A single proline sits among the leucines and glutamates of a largely helical site on ribonuclease VapC from an unclassified Pyrobaculum. A nanobody against this site was edited by a script, each time starting from the current lead. All structures and outcomes here were computed, and none reflects a measured affinity.

Target: MLIIDASALAALLMPESGGEEVEKAVKETERVSTLDLAAYEVGNAVWRRVRRGELSMEEGNVVISTLLSLLETFEVFSYREVAADAFKLAVDVGITVYDAAYVVLAKRLDARLLTLDGELLRKFPDVTYAPL

Starting nanobody: QVQLQESGGGLVQAGGSLRLSCAASGNIDSSSLAGWYRQAPGKEREFVAGIVSGITLYADSVKGRFTISRDNAKNTVYLQMNSLKPEDTAVYYCAALDRSSLRLYWGQGTQVTVSS

Co-folded model of the target and the binder:
């Protein structure tokens, strides 16, 4: 089982360094899980590309509809599972609550966190999925 | 620079089957989002099925009846439509969002008509 965060999920939809590794990991895994938070985080990443003129509104809508359909193929966990512990971890380690939520979920499920976030890879080598 | 061409549409009775094809010309990343949308008269274009990074995706209204597939060697995406219903009547558009350039390409559409 893999937990995918927003950085890795976005890489399935848009060009990102390391995206090929994310694609391979997802294809090789029967059970991929994420948080409900990922929908908004990736949605905001798409919104930023539209604002910068990198995507049209129509292109952004295609990415968003694909994201929502893709999330239906994953097991999506509620903020209720992680939010309190995520706050504690975020304060303790000095990361955002958003990032901590994925780390908490991965620990709780005894699963690896698939992420492209360099800070998470450095700070949680025992939790994150090995990259390249 | 990418052109998409649909084929396989037509008239079919309810319960019947059709297979749509979408052939791409030009350079498009094999991991790009590719899929099918449809538009019934007076309605907005809606998502039907897609492939992203080998993962197949379906709208709830077509799950279990439609199957999308991709042949990268032929640069072609297929939509197998089984158990067709009158409400599936629409113009079906092939779409591809090239993952590298983030450019969206549409085909010209193929009519599917399901008679009761």
């Amino acid at each position: 089982m893999l937990i995918i965060d927003a950085s890795a999920l976005a890489a399935l939809l848009m060009p990102e360094s390391g995206g090929e590794e994310v694609e391979k990991a997802v294809k090789e895994t029967e059970r991929v899980s994420t948080l409900d938070l990922a929908a908004y985080e990736v949605g905001n990443a798409v919104w930023r590309r539209v604002r910068r003129g990198e995507l049209s509104m129509e292109e952004g809508n295609v990415v968003i509809s694909t994201l929502l359909s893709l999330l239906e193929t994953f097991e999506v966990f509620s903020y209720r599972e992680v939010a309190a512990d995520a706050f504690k971890l975020a304060v303790d380690v000095g990361i955002t609550v958003y990032d901590a939520a994925y780390v908490v979920l991965a620990k709780r499920l005894d699963a690896r966190l698939l992420t492209l976030d360099g800070e998470l890879l450095r700070k949680f080598p025992d939790v994150t999925y090995a990259p390249l | 620079q990418v052109q998409l061409q649909e084929s396989g549409g037509g008239l079919v009775q309810a319960g019947g089957s059709l297979r749509l094809s979408c052939a791409a010309s030009g350079n498009i990343d094999s991991s790009s989002l590719a899929g099918w949308y449809r538009q019934a008269p007076g309605k907005e274009r809606e998502f039907v099925a897609g492939i992203v990074s080998g993962i197949t995706l379906y709208a709830d209204s077509v799950k279990g009846r439609f199957t999308i597939s991709r042949d990268n060697a032929k640069n072609t995406v297929y939509l197998q439509m089984n158990s067709l219903k009158p409400e599936d009547t629409a113009v079906y558009y092939c779409a591809a969002l090239d993952r590298s350039s983030l450019r969206l390409y549409w085909g010209q559409g193929t009519q599917v008509t399901v008679s009761s």

Numbering is sequential along each chain. At the start, binder L33 and V52 rested on target T66, while binder I55 and L57 met target L70. In CDR3, L102 lay against the target's proline, P15, R103 formed a salt bridge with target E59, and L104 covered target E58, E59 and V62.

## Design 1

S32→G/R99→Y made binding less likely, by the model. Binder R99 had hydrogen-bonded to the backbone of target A11, whereas the tyrosine bonded to that of L12 and L13 and leaned on L13 and P15. Binder position 32 had no stable contact either way. The added contacts did not explain the decline.

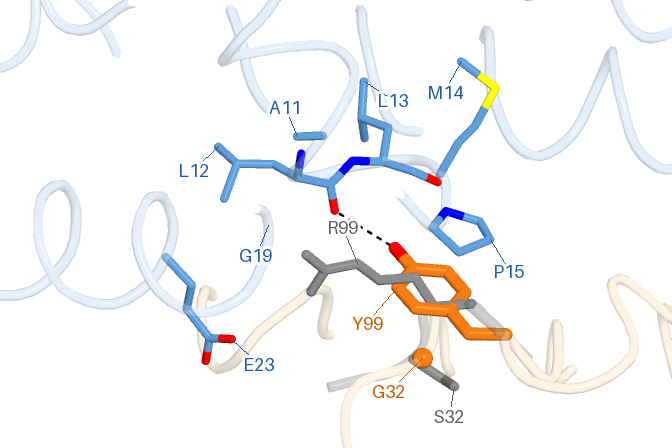
R99→Y/S32→G near target A11, L12, L13 and P15, with old side chains in gray, new ones in orange and target residues in blue. Throughout, dashed lines are the polar contacts of just the one model drawn; some don't hold up in repeat predictions, and the text doesn't count them.

## Design 2

L33→P/R99→Y was predicted to be far less likely to bind. Binder L33 had touched target L13 and T66, and R99 the backbone of target A11, but the variant could not be placed reliably. Proline shortens the side chain and restricts the backbone, which may have unsettled CDR1 in this arrangement.

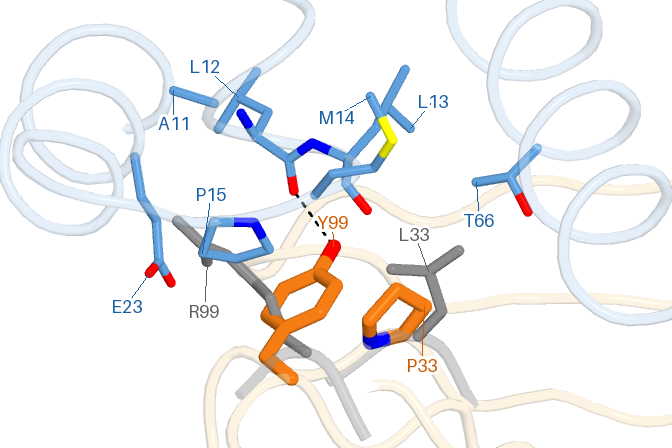
R99→Y/L33→P beside target A11, L13, P15 and T66.

## Design 3

With L97→V/R103→S, the modelled likelihood of binding fell sharply, and no dependable complex emerged. Both original CDR3 residues had engaged target E59, and the arginine also bonded to the backbone of target E54. Losing reach and positive charge beside this acidic patch was a plausible cause.

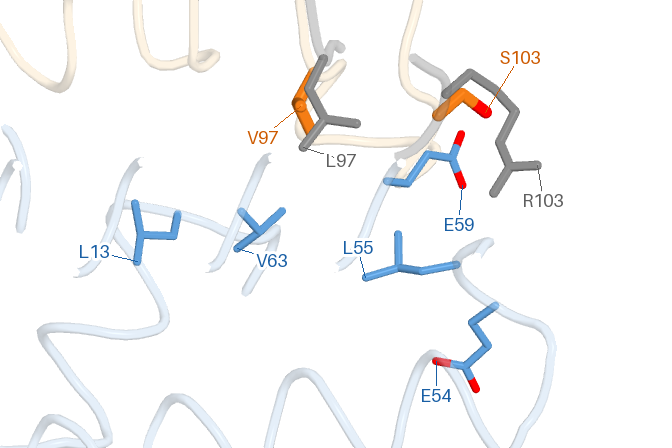
L97→V/R103→S with target E54, L55 and E59.

## Design 4

The model judged L33→W/I55→M much less likely to bind. Binder L33 had rested on target L13 and T66, and binder I55 on target L70, but their replacements could not be located with confidence. A bulky indole and a flexible methionine may have fitted poorly, although neither was tested alone.

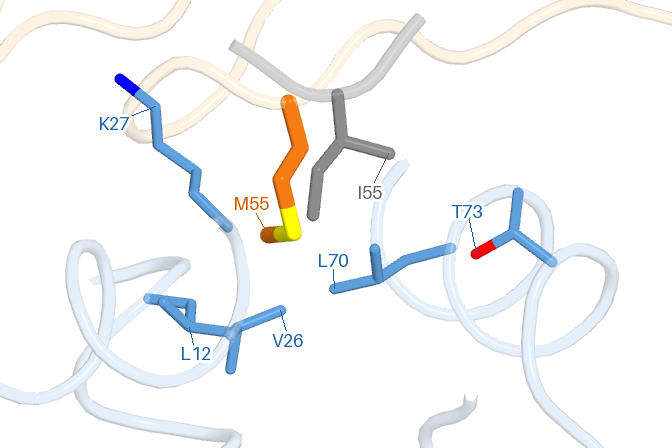
I55→M near target V26, L70 and T73.

## Design 5

I28→T left the predicted likelihood of binding about the same and was not kept. Neither residue at this CDR1 position touched the target consistently, which fits the indifference to a more polar side chain. A new hydrogen bond from binder S53 to target E23 brought no evident benefit.

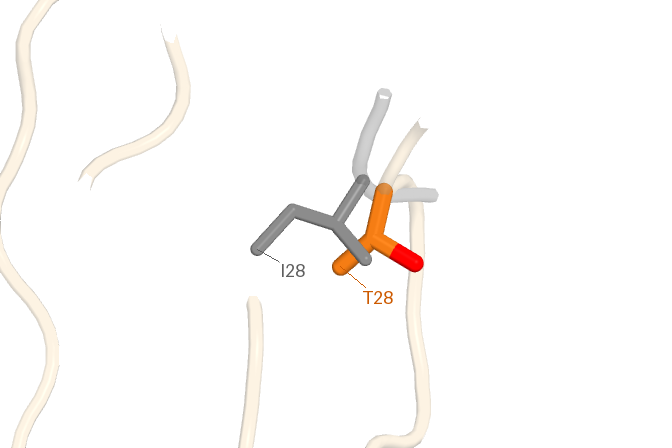
I28→T, with no target residue close enough to be drawn.

## Design 6

R99→M/L104→Y made binding far less likely in the model and left the complex uncertain. Methionine could not donate the hydrogen bond that binder R99 gave to target A11. Tyrosine was perhaps too large for the place binder L104 occupied against target E58, E59 and V62.

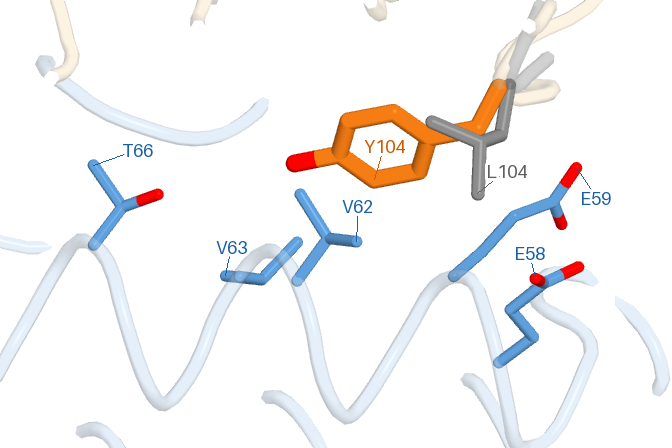
L104→Y laid onto the earlier design's pose, beside target E58, E59 and V62.

## Design 7

R99→Y/L102→R was less likely to bind, by the model, and had no trustworthy placement. Binder L102 had lain against target P15, R49 and L55, so arginine may have put charge on a nonpolar surface near another arginine. Its effect could not be separated from that of replacing binder R99.

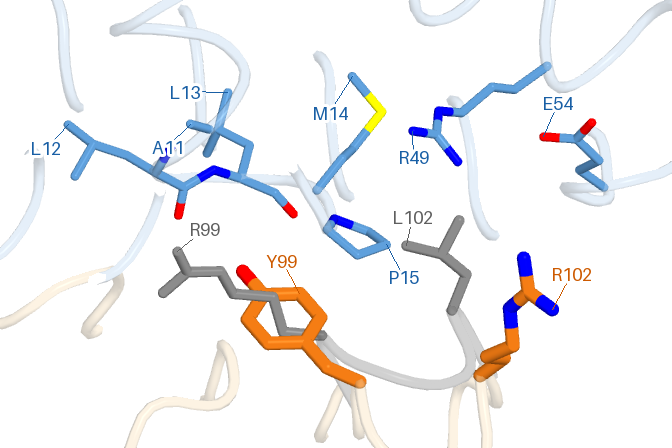
R99→Y/L102→R laid onto the earlier design's pose, near target A11, P15 and R49.

## Design 8

After S31→H/V52→T, binding was predicted to be less likely. Binder S31 had only grazed target E23, whereas H31 hydrogen-bonded to it, as did binder S53. However, binder T52 gave up valine's contact with target T66 and merely brushed L12. The new polar bonds may not have repaid the lost packing.

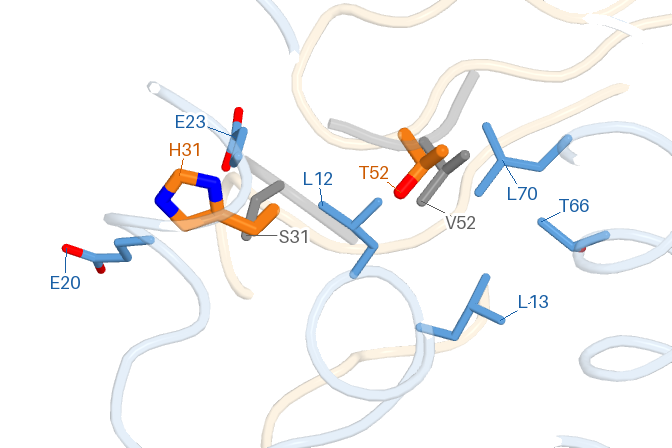
V52→T/S31→H with target L12, E23 and T66.

## Design 9

L104→W alone made the nanobody much less likely to bind, by the model. The leucine had fitted against target E58, E59 and V62, with a backbone hydrogen bond to E59. The tryptophan variant had no reliable placement, suggesting, with design 6, that this arrangement accommodated large rings poorly here.

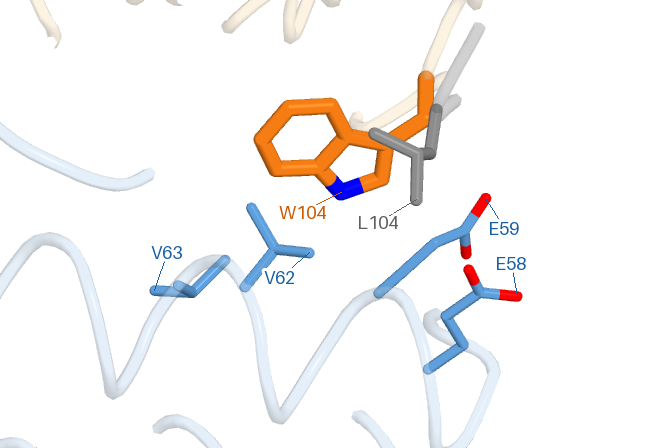
L104→W beside target E58, E59, V62 and V63.

## Design 10

S32→G/S53→A/R99→Y was more likely to bind, by the model, and became the current lead. The nanobody shifted on the target. Its position 99 exchanged the bond to target A11 for a ring lying along G19, E20 and E23. The backbone of binder G32 bonded to target E23, and binder A53 added target V26 to its E23 contact.

Framework Y37 now met target V62 and T66, and framework R45 met target E58, while binder V52, I55 and L97 lost their earlier partners. Only S53→A distinguished this design from design 1, so in that background the small nonpolar residue apparently favored the new arrangement.

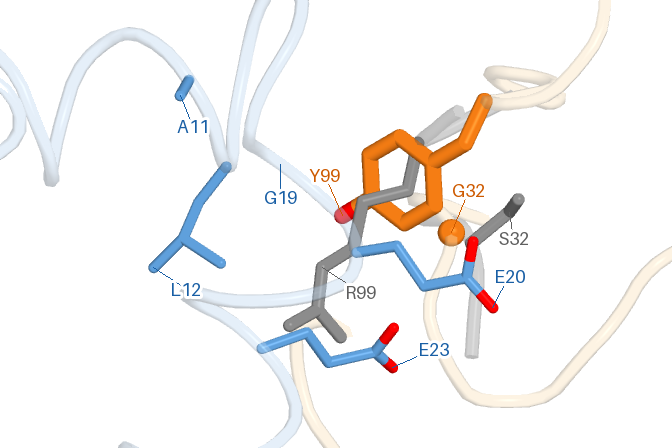
R99→Y/S32→G near target G19, E20 and E23, with the old binder laid onto the new pose.

## Design 11

L104→F raised the modelled likelihood of binding and was carried forward. In the shifted complex, the leucine had scarcely reached target P15 and E59. Phenylalanine settled against both, as well as L55, V62 and V63, probably filling a largely hydrophobic hollow. Binder L33 and I55 also regained target T66 and L70, respectively. Tyrosine and tryptophan had been tried here only before the shift, so they were not direct comparisons.

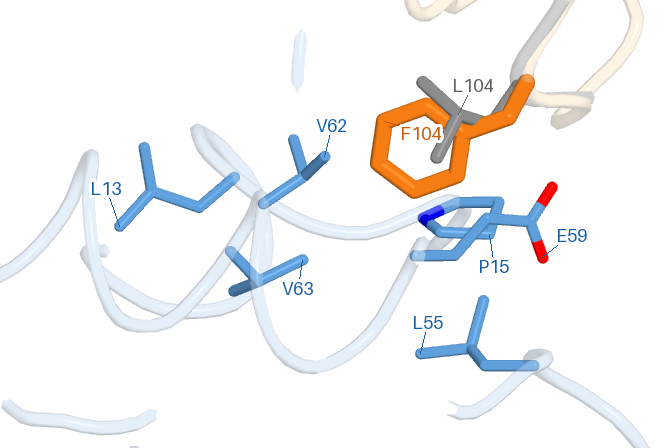
L104→F among target P15, L55, E59, V62 and V63.

## Design 12

Y99→K made binding less likely, according to the model. The tyrosine had hydrogen-bonded to the backbone of target L12 and covered L12, G19, E20 and E23, but lysine only skimmed A11 and G19. Despite its glutamates, this patch appeared to suit a flat ring better than a flexible positive charge.

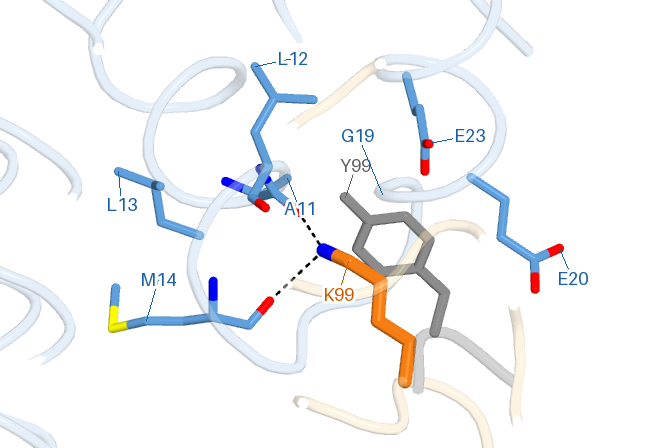
Y99→K beside target L12, G19, E20 and E23.

## Design 13

The model rated G32→S/Y99→F less likely to bind. Binder S32 gained a backbone hydrogen bond and closer contact with target E23, but F99 retained only target G19 and E20. Binder L33 also lost target L13 and T66. The missing tyrosine hydroxyl, and with it the bond to target L12, may have contributed.

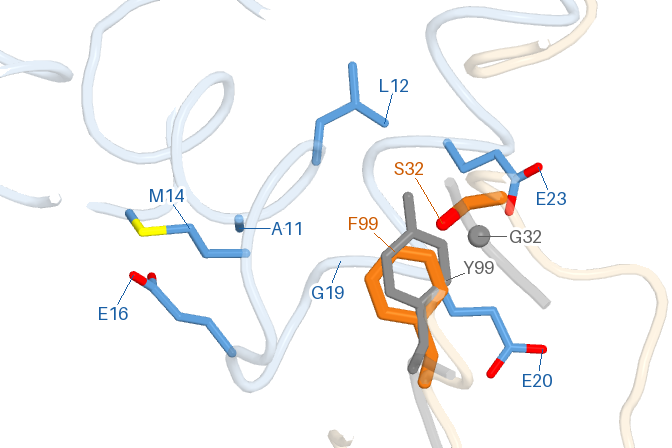
Y99→F/G32→S with target L12, G19, E20 and E23.

## Design 14

For L33→F/Y99→W, binding was predicted to be far less likely. Binder W99 covered the same residues as tyrosine, with its hydrogen bond moved from target L12 to A11. Binder F33 traded target L13 and T66 for V62, which binder F104 lost. The larger residues may have crowded the interface, though the contacts hardly explained so large a decline.

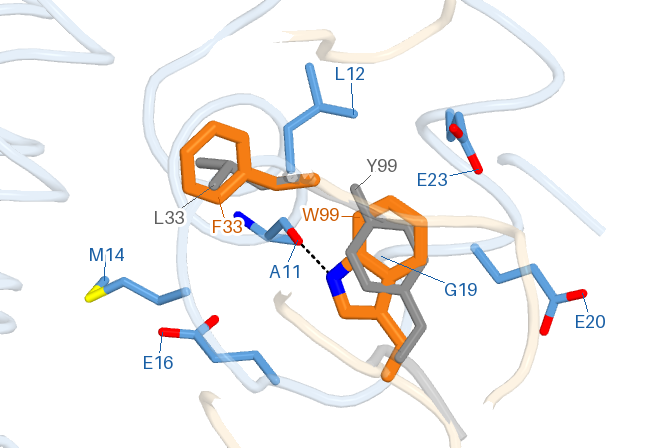
Y99→W/L33→F near target A11, L12, E20 and E23.

## Design 15

S30→F/A53→V greatly lowered the computed likelihood of binding. Binder position 30 had no steady partner before or after. V53 added target L12 to E23 and V26, but binder V52 lost that leucine and I55 lost target L70. Binder R70 also approached the like-charged target K27. The branched valine may have displaced its CDR2 neighbors, although it was not tested alone.

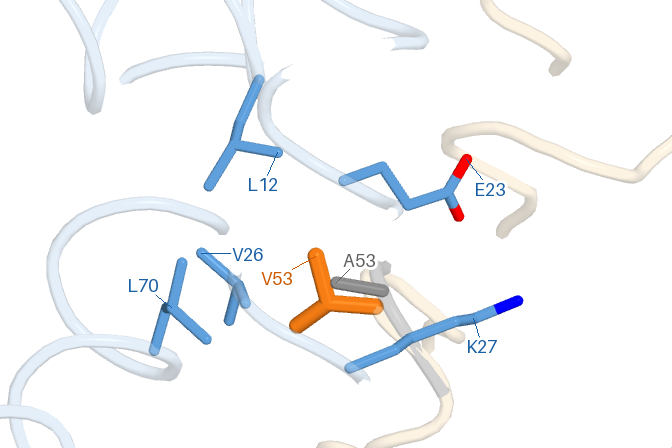
A53→V among target L12, E23, V26 and K27.

## Design 16

L33→P/T56→L was predicted to be more likely to bind and became the current lead. Proline gave up leucine's contacts with target L13 and T66 and only grazed L12, while binder position 56 remained without a stable partner. Binder V52 gained target L13, and F104 lost target V62. These contacts did not explain the gain. The same proline had appeared in design 2, but with a different companion edit and before the shift.

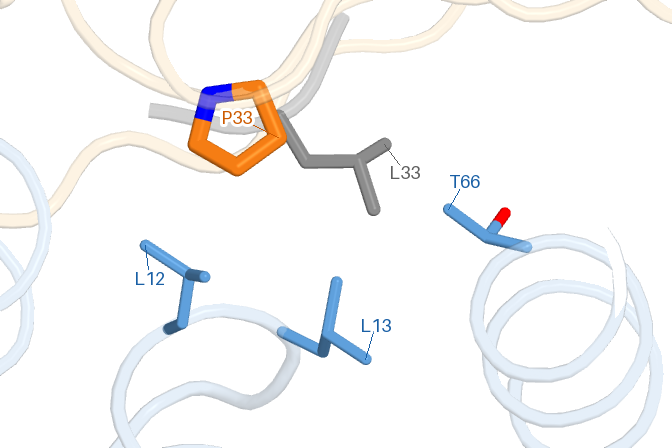
L33→P beside target L12, L13 and T66.

## Design 17

With S31→A/A53→F/F104→L, the nanobody was much less likely to bind, by the model, and could not be positioned reliably. Alanine removed the hydroxyl from a residue that had bonded to target E23. Phenylalanine added bulk where binder A53 met target E23 and V26, and leucine replaced the ring lying on target P15, L55, E59 and V63. Any of these could have contributed.

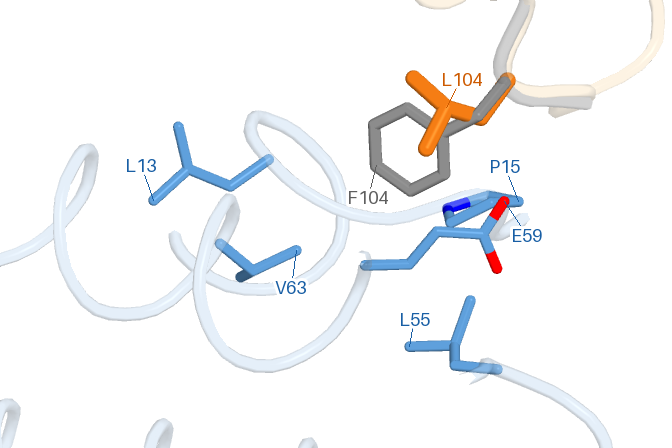
F104→L laid onto the earlier design's pose, with target P15, L55, E59 and V63.

## Design 18

S31→I/A34→V made binding more likely in the model, and both edits were kept. Binder I31 lost serine's hydrogen bond to target E23 and scarcely touched it, while position 34 had no consistent contact either way. Binder D29 was no longer close to target E20, so reduced repulsion may have helped, but direct contacts did not explain the result.

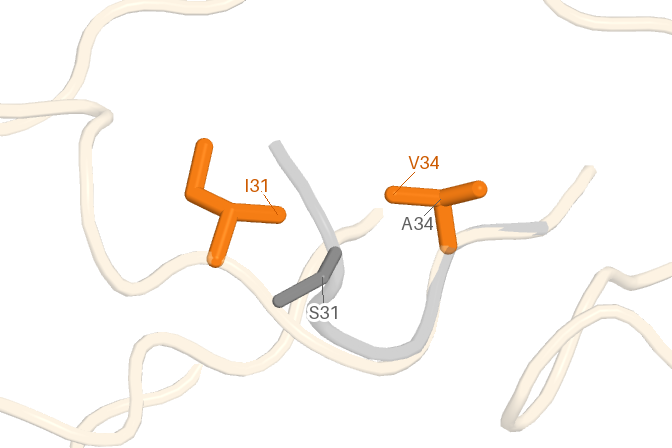
S31→I/A34→V with the old binder laid onto the new pose and no target residue close enough to be drawn.

## The final design

Design 18 was the best overall. By the model, it was far more likely to bind than the starting nanobody, and its interface was predicted with confidence. It carried S31→I/S32→G/L33→P/A34→V/S53→A/T56→L/R99→Y/L104→F.

Final nanobody: QVQLQESGGGLVQAGGSLRLSCAASGNIDSIGPVGWYRQAPGKEREFVAGIVAGILLYADSVKGRFTISRDNAKNTVYLQMNSLKPEDTAVYYCAALDYSSLRFYWGQGTQVTVSS

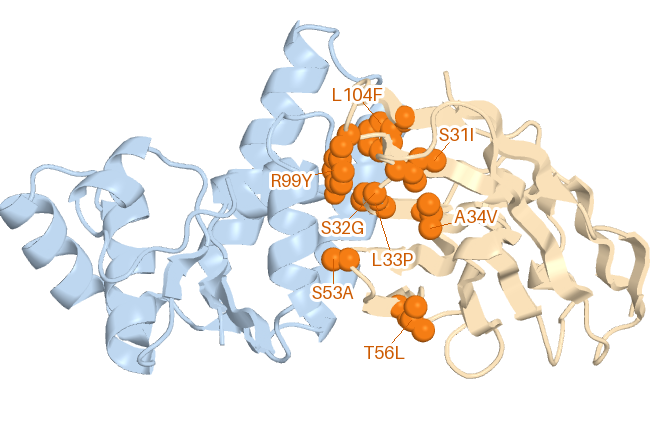
The final complex, with the target in pale blue, the binder in pale orange and side chains that differ from the start as orange spheres.

## What the predictions favored

In the shifted arrangement, the predictions favored two aromatic residues in CDR3. Tyrosine at binder position 99 laid its ring along target L12, G19, E20 and E23 and hydrogen-bonded to the L12 backbone. Phenylalanine at position 104 covered target P15, L55, E59 and V63, while binder L97 and L102 also flanked the proline.

CDR2 supplied a nonpolar surface, with a small alanine at position 53 against target V26, V52 on target L12 and L13, and I55 and L57 around target L70. Binder S30 bonded to target E20. The unedited framework contributed too: Y37 and W106 met target V62, F47 met target S65 and S69, and R45 and K63 formed salt bridges with target E58 and E72, respectively.

The predictions disfavored lysine at binder position 99 and, within combined edits, larger residues at 53 or aromatic ones at 33. Extra hydrogen bonds to target E23 were no dependable route to improvement. Overall, they favored closely fitted nonpolar and aromatic side chains, sized for the way the nanobody sat on the target.